# A nanobody against a bacterial DUF1818 domain-containing protein

The surface this nanobody covers is a helix and a neighbouring stretch of β-sheet on a bacterial DUF1818 domain-containing protein. It offers hydrophobic side chains, exposed backbone and several glutamates. Every structure and outcome here comes from computation, and no affinity has been measured.

Target sequence: MERLIKSGVGWRIGWNPHAAEYKGLIGTDDWAIELTEAELNEFCRLLAQLADTMKQLTAELMDEEKIACEAESDLLWMEVEGYPHEYSLRFILNTGRCAEGKWNASAIPGLLQAARMLKVF

Starting nanobody: QVQLVESGGGSVQAGGSLRLSCAASGRISSGYGFAWFRQAPGKERENVAVINGTGGIKYYAESVKGRFTISRDNAKNTVYLQMNSLKPEDTAVYYCAAGNTGNRFGVSASYFDYWGQGTQVTVSS

Predicted structure:
């Protein structure tokens, strides 16, 4: 199994199967946070759910209202905020490490695509 | 058929809190999503919050984000709206709504087939 890091402007996501505990990585150009395998899997799952929700809302929001959607599991909380076609992402770990991060809207399409591709492993 | 009965409305001073409840009865499945709408005098009805059929996704209008929380108790077929840090602008009749949305997600009033009769919330300054 090989280490994998994908990145774009304002985002990066990685997988290192050889790490003892923190096999996952998420971040931006300026910061990164190590994640356990379970935390990375939940990050990718909740991000996809929120992105699907925002896509469905495109047909609903004729006036382009700003909105917020959130999703949560035992491991983390995530929120998208903005317009259904252009939104930022914020997350907070619910574990004892209490880490949090935010991505600007421009980073979301690349981050989402990369997160979906990581599930191939 | 689904029947919805709201409760918990009332008068409160600005900065206060209220918890609205919506008891649902009839043919309810896990695919039913729920929403809270409100209508202030002289204004159009607006969506406040939605919780999808599986309960994993919540939506909030910007005007209530961070102050209101939607939740559901599937064992009791009850949906709640916890309203904190209330403002005079929150004064309205609040309606619970339900639709068999499954894993789909919508926020417009037409997406919801069943409606309660509403409960008045009044926030004084």
């Amino acid at each position: 199994m090989e280490r994998l890091i994908k990145s774009g402007v304002g985002w990066r996501i990685g997988w290192n199967p050889h790490a003892a505990e923190y096999k996952g990585l998420i971040g931006t150009d300026d910061w990164a946070i190590e994640l356990t395998e379970a935390e990375l899997n939940e990050f990718c799952r909740l991000l996809a759910q929120l992105a699907d929700t925002m896509k469905q809302l495109t047909a609903e929001l004729m006036d382009e209202e700003k909105i917020a959607c959130e999703a949560e599991s035992d491991l983390l909380w995530m929120e998208v905020e903005g317009y259904p076609h252009e939104y930022s992402l914020r997350f907070i770990l619910n574990t004892g490490r209490c880490a949090e991060g935010k991505w600007n809207a421009s980073a979301i399409p690349g981050l989402l695509q990369a997160a979906r591709m990581l599930k191939v492993f | 058929q689904v029947q919805l009965v709201e409760s918990g409305g009332g008068s409160v001073q600005a900065g206060g809190s209220l918890r609205l409840s919506c008891a649902a009865s009839g043919r309810i499945s896990s695919g039913y999503g729920f929403a809270w709408f409100r209508q202030a005098p002289g204004k159009e009805r607006e969506n406040v919050a939605v919780i999808n059929g599986t309960g994993g996704i919540k939506y909030y209008a910007e005007s209530v984000k961070g102050r209101f929380t939607i939740s559901r108790d599937n064992a009791k077929n009850t949906v709640y709206l916890q309203m904190n840090s209330l403002k005079p602008e929150d004064t309205a009749v609040y309606y619970c709504a339900a639709g068999n949305t499954g894993n789909r997600f919508g926020v417009s009033a037409s997406y919801f087939d069943y409606w309660g009769q509403g409960t008045q919330v009044t926030v004084s300054s």

Numbering is sequential along each chain, rather than by an antibody scheme. Each candidate carries one or more swaps in the binder and is compared with the running best, initially the starting nanobody.

## Gly106→Asn

The binder's Gly106, in CDR3, grazes the target's Leu57 and Glu60. What affinity change is expected from Gly106→Asn?

Result: A predicted decrease. The candidate has no reliable pose, so its contacts cannot be read. There may be little room for a side chain here, or the loop may need glycine's flexibility.

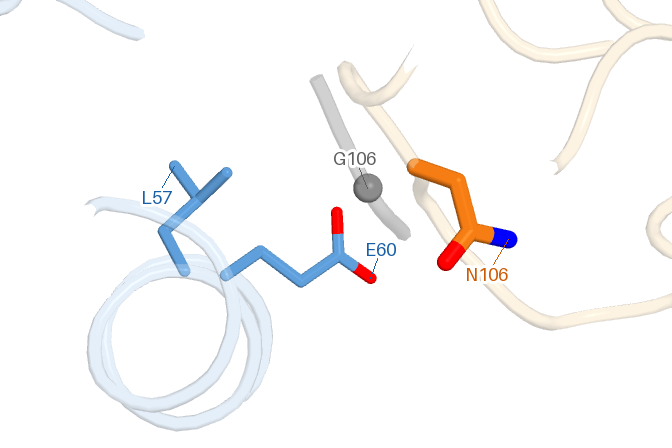
Gly106→Asn beside the target's Leu57 and Glu60, with the old side chain gray, the new one orange and target residues blue, as in all close-ups. The close-ups each come from a single predicted structure, whose polar contacts are dashed; a bond that most other predictions lack is treated as absent in the text.

## Tyr59→Lys

In CDR2, Tyr59 rests against the target's Leu57, Ile67 and Cys69. Is Tyr59→Lys a gain or a loss for binding?

Result: Seemingly a loss, with the model unsure where the binder sits. A charged group is probably a poor match for this hydrophobic patch.

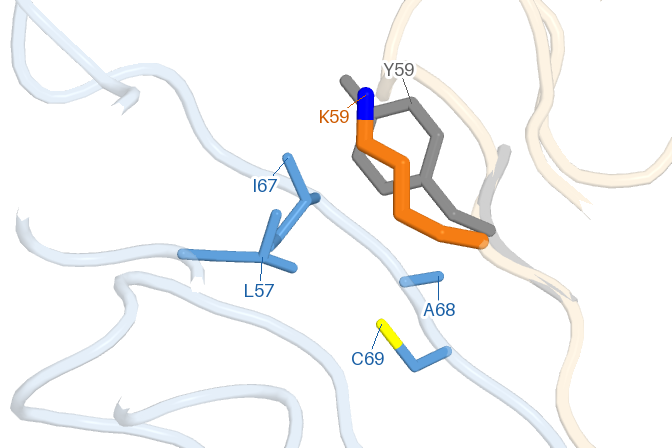
Tyr59→Lys with the target's Leu57, Ile67, Ala68 and Cys69.

## Phe34→Tyr, Ile57→Val and Tyr111→Asn

Phe34 in CDR1 has no lasting target contact, Ile57 in CDR2 lies against the target's Ala71, and Tyr111 in CDR3 leans on the target's Glu60. What do the three swaps together mean for binding?

Result: Enhanced binding is predicted, and this becomes the running best. Tyr34 stays off the target, Val57 meets the helix at Gln49 and Thr53, and Asn111 hydrogen-bonds to Glu60. An amide plausibly suits that carboxylate better than a packed ring does, but no single swap can take the credit.

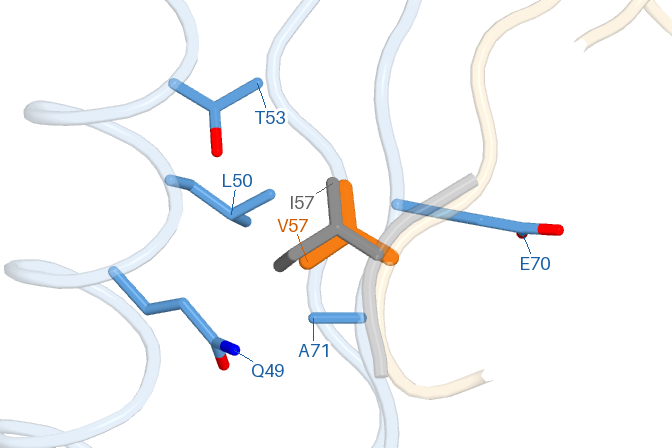
Ile57→Val among the target's Gln49, Leu50, Thr53, Glu70 and Ala71.

## Gly106→Tyr

The binder's Gly106 still only brushes the target's Leu57 and Glu60. True or false: Gly106→Tyr would cost some binding?

Result: True, and the predicted loss is large. No dependable pose emerges. As with asparagine, crowding or backbone strain is a likely cause.

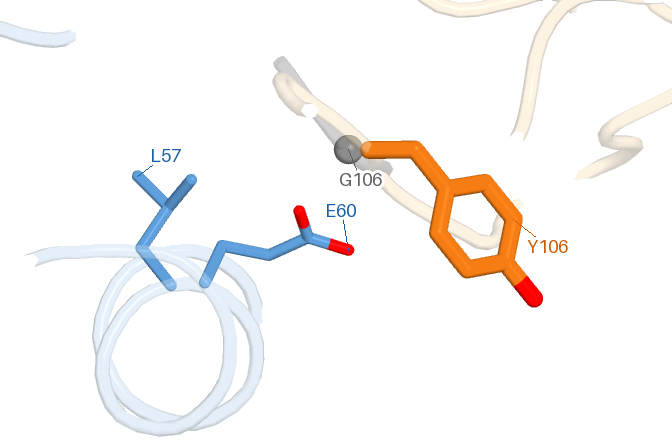
Gly106→Tyr near the target's Leu57 and Glu60.

## Gly56→Ala

Gly56 in CDR2 skims the target's Glu70, Ala71 and Glu72. What is Gly56→Ala likely to do to binding?

Result: Likely diminish it. Ala56 forms a backbone-to-backbone hydrogen bond with Glu72, so the contacts do not explain the predicted loss.

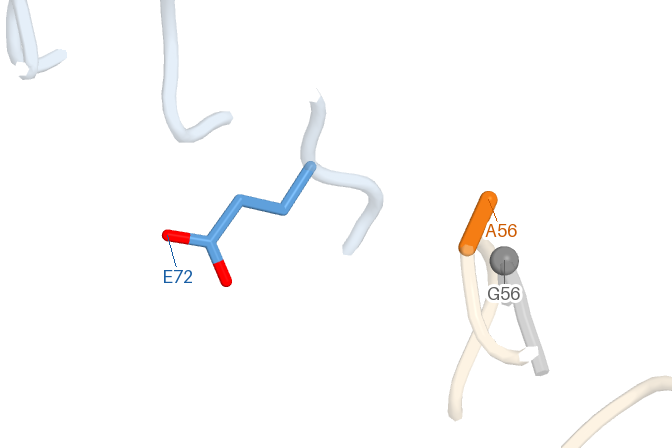
Gly56→Ala beside the target's Glu72.

## Phe105→Met

Phe105 in CDR3 covers the target's Thr53 and Leu57, while its backbone hydrogen-bonds to Gln56. Does Phe105→Met impair binding?

Result: No, predicted binding improves greatly, and Met105 joins the running best. It keeps the same contacts, and the binder's Val107 now also packs against the target's Glu60. Flexible methionine may fit the helix surface more closely than a rigid ring.

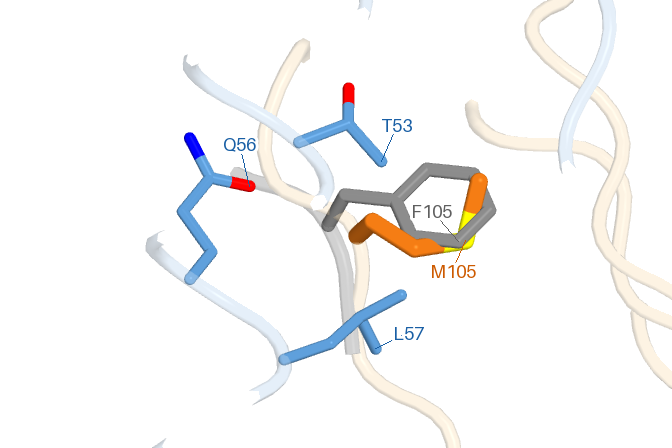
Phe105→Met against the target's Thr53, Gln56 and Leu57.

## Arg104→Lys

Arg104 in CDR3 forms a salt bridge with the target's Glu60. How is affinity expected to change with Arg104→Lys?

Result: The model shows no change to speak of, and Arg104 stays. Lysine only grazes Gln56 and Glu60, which suggests that the bridge contributes little.

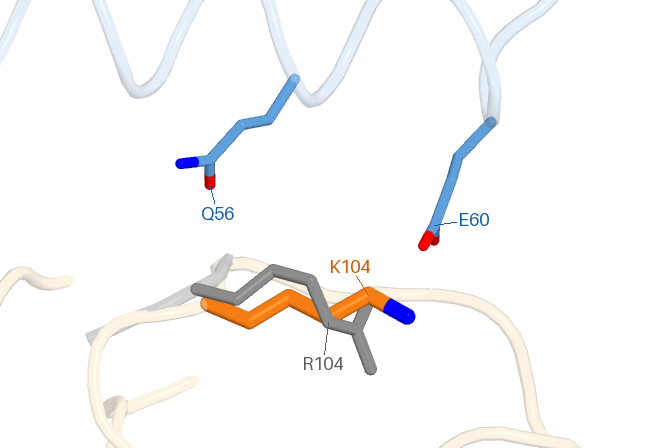
Arg104→Lys with the target's Gln56 and Glu60.

## Arg104→Glu

This swap reverses the charge on the binder's side of the same bridge to Glu60. Would you call Arg104→Glu a gain or a loss?

Result: Seemingly neither; the prediction is a wash, and arginine remains. Glu104 makes only glancing contact with the target's Gln56. The side chain can probably turn toward solvent, where its charge matters little.

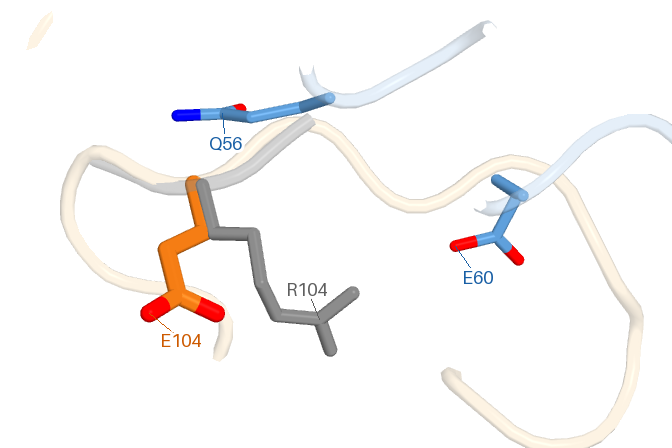
Arg104→Glu with the target's Gln56 and Glu60.

## Gly55→Tyr

Gly55 in CDR2 lies just within reach of the target's Gln49. What is the binding consequence of Gly55→Tyr?

Result: Greatly reduced binding is predicted. Tyr55 packs against Gln49, while the binder's Val57 leaves that residue for Thr53. The new side chain may disturb a loop shape that depends on glycine.

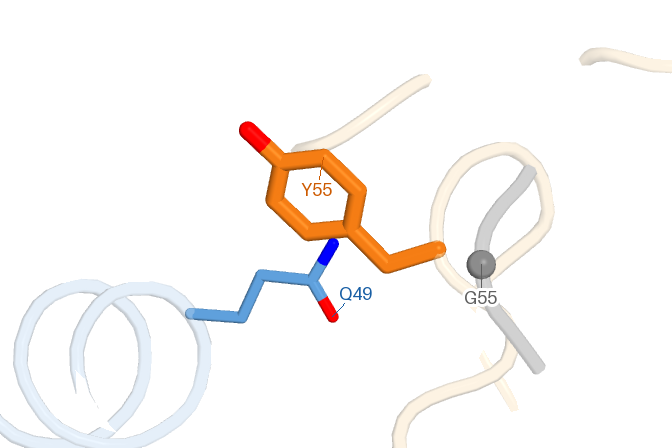
Gly55→Tyr beside the target's Gln49.

## Gly55→Ser, Val57→Ala and Tyr59→His

In CDR2, Gly55 brushes the target's Gln49, Val57 packs against it, and Tyr59 covers Leu57, Ile67 and Cys69. True or false: these swaps would cost binding?

Result: True, with a large predicted loss and no trustworthy pose. Losing a glycine, trimming a packing group and placing a polar ring on a hydrophobic patch could each contribute, but their effects cannot be separated.

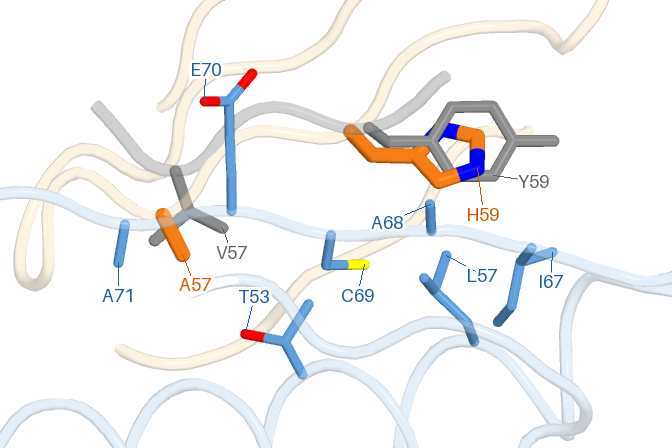
Tyr59→His and Val57→Ala with the target's Thr53, Leu57 and Ile67 through Ala71.

## Tyr59→Thr

The binder's Tyr59 spans the target's Leu57 on the helix and Ile67 and Cys69 beside it. What will Tyr59→Thr probably do to binding?

Result: Likely enhance it, and Thr59 enters the running best. It retains Ile67 and Cys69 but gives up Leu57, and the binder's Val107 stops packing against Glu60. These thinner contacts do not explain the predicted gain. Perhaps threonine, compact, uncharged and β-branched, suits the binder's strand here better than tyrosine, lysine or histidine.

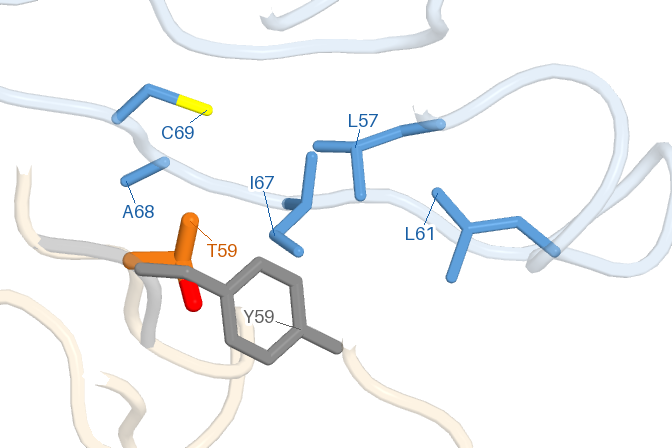
Tyr59→Thr with the target's Leu57, Leu61, Ile67, Ala68 and Cys69.

## Arg104→Leu, Val107→Ile and Ser108→Tyr

In CDR3, Arg104 now just brushes the target's Gln56. Val107 packs against Leu57 and hydrogen-bonds to Glu60 through its backbone, and Ser108 bonds to Glu60 through both backbone and side chain. Do these swaps impair binding?

Result: Yes, severely, in the prediction. Leu104 hardly meets the target, and Ile107 reaches Leu57, Leu61 and Ile67. Tyr108 rests on Glu60 and Leu61 and hydrogen-bonds to the backbone of both and of Met62. However, the bonds to Glu60's carboxylate from binder positions 107, 108 and 111 disappear. Extra packing apparently cannot replace them, though no swap is singled out.

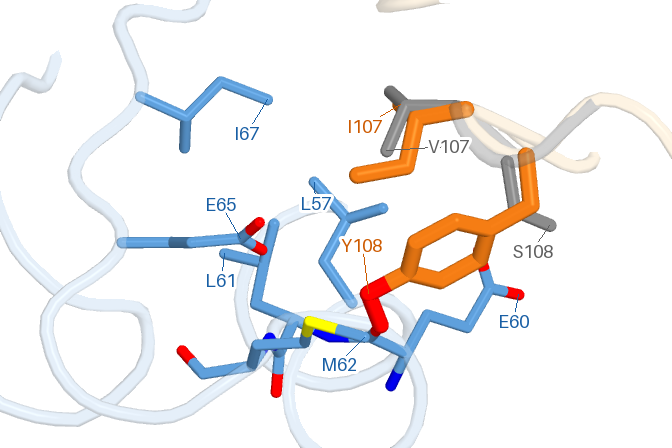
Val107→Ile and Ser108→Tyr with the target's Leu57, Glu60, Leu61, Met62, Glu65 and Ile67.

## Gly106→Arg

The binder's Gly106 sits at the fringe of the target's Glu60. What affinity change should Gly106→Arg bring?

Result: A large predicted decrease. The binder adopts a different pose, in which Arg106 packs against the target's Glu70 and forms a salt bridge with it. The original arrangement probably cannot accommodate arginine, in keeping with the asparagine and tyrosine candidates.

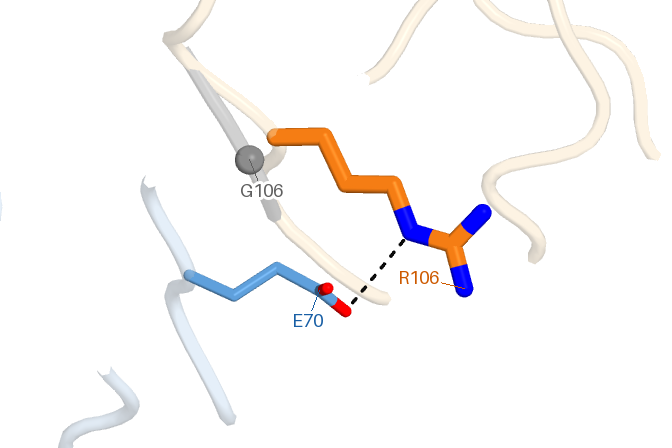
Gly106→Arg with the target's Glu70, the old binder superimposed on the new pose.

## Thr59→Tyr, Gly106→Arg and Asn111→Tyr

The binder's Thr59 contacts the target's Ile67 and Cys69, Gly106 grazes Glu60, and Asn111 hydrogen-bonds to Glu60. Is restoring both starting tyrosines while adding Arg106 a gain or a loss?

Result: Seemingly a heavy loss, and the model settles on no convincing pose. Arg106 alone is already very unfavorable, so this says little about either tyrosine.

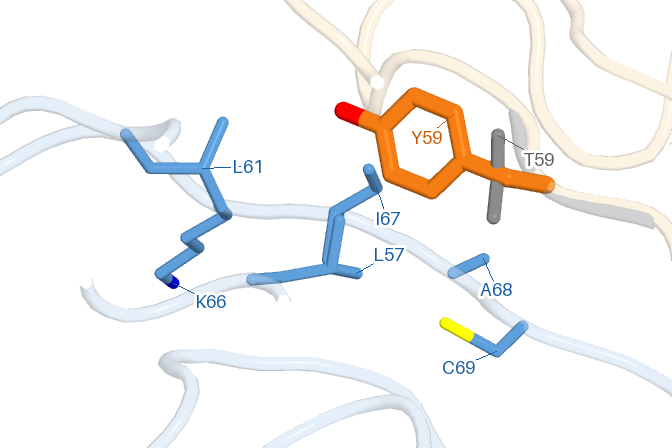
Thr59→Tyr with the target's Leu57, Leu61 and Lys66 through Cys69, the candidate superimposed on the earlier design's pose.

## Gly33→Ser

Gly33 in CDR1 makes no consistent contact with the target. What does Gly33→Ser mean for binding?

Result: Predicted binding is essentially unaltered, and Gly33 is kept. Serine also stays clear of the target, which probably explains the tolerance.

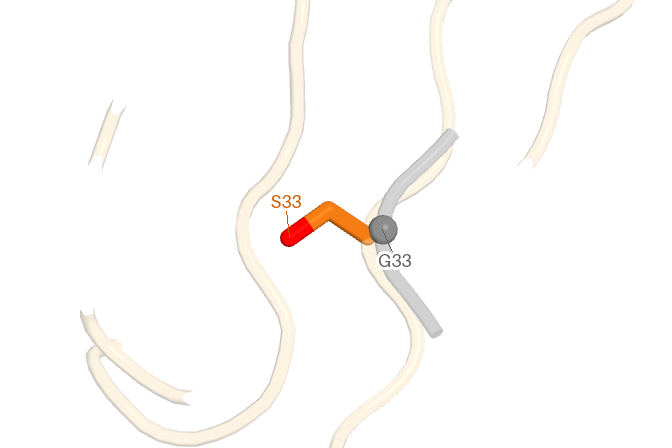
Gly33→Ser, with no target residue near enough to draw.

## The final design

The best design overall carries Phe34→Tyr, Ile57→Val, Tyr59→Thr, Phe105→Met and Tyr111→Asn. Its interface is modelled with confidence, and its predicted binding is far better than the starting nanobody's.

Final sequence: QVQLVESGGGSVQAGGSLRLSCAASGRISSGYGYAWFRQAPGKERENVAVINGTGGVKTYAESVKGRFTISRDNAKNTVYLQMNSLKPEDTAVYYCAAGNTGNRMGVSASNFDYWGQGTQVTVSS

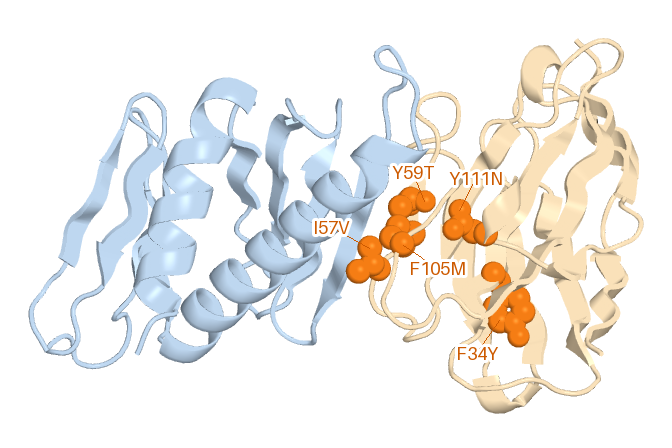
The final complex, with the target pale blue, the binder pale orange and side chains that differ from the start as orange spheres.

## What this target wants from a binder

Along the target's helix, the predictions favor flexible, hydrophobic methionine at binder position 105, over Thr53 and Leu57. They also favor a design with Val57 against the target's Gln49, and with Val107, Ser108 and Asn111 donating hydrogen bonds to Glu60, although these residues are never varied alone.

Along the sheet, they favor compact, uncharged threonine at binder position 59, against the target's Ile67 and Cys69. The binder's Lys58 and Tyr60 pair their backbones with the target's Glu70 and Ala68. Binder Glu62 rests on target Lys66, and binder Lys65 forms salt bridges with Glu79 and Glu81 despite the nearby Arg90. These four binder residues are retained but untested.

Binder position 104 appears indifferent to charge, and position 33 accepts serine. The predictions disfavor replacing the binder's Gly55, Gly56 or Gly106, putting lysine at 59, and adding CDR3 bulk at the expense of the hydrogen bonds to the target's Glu60.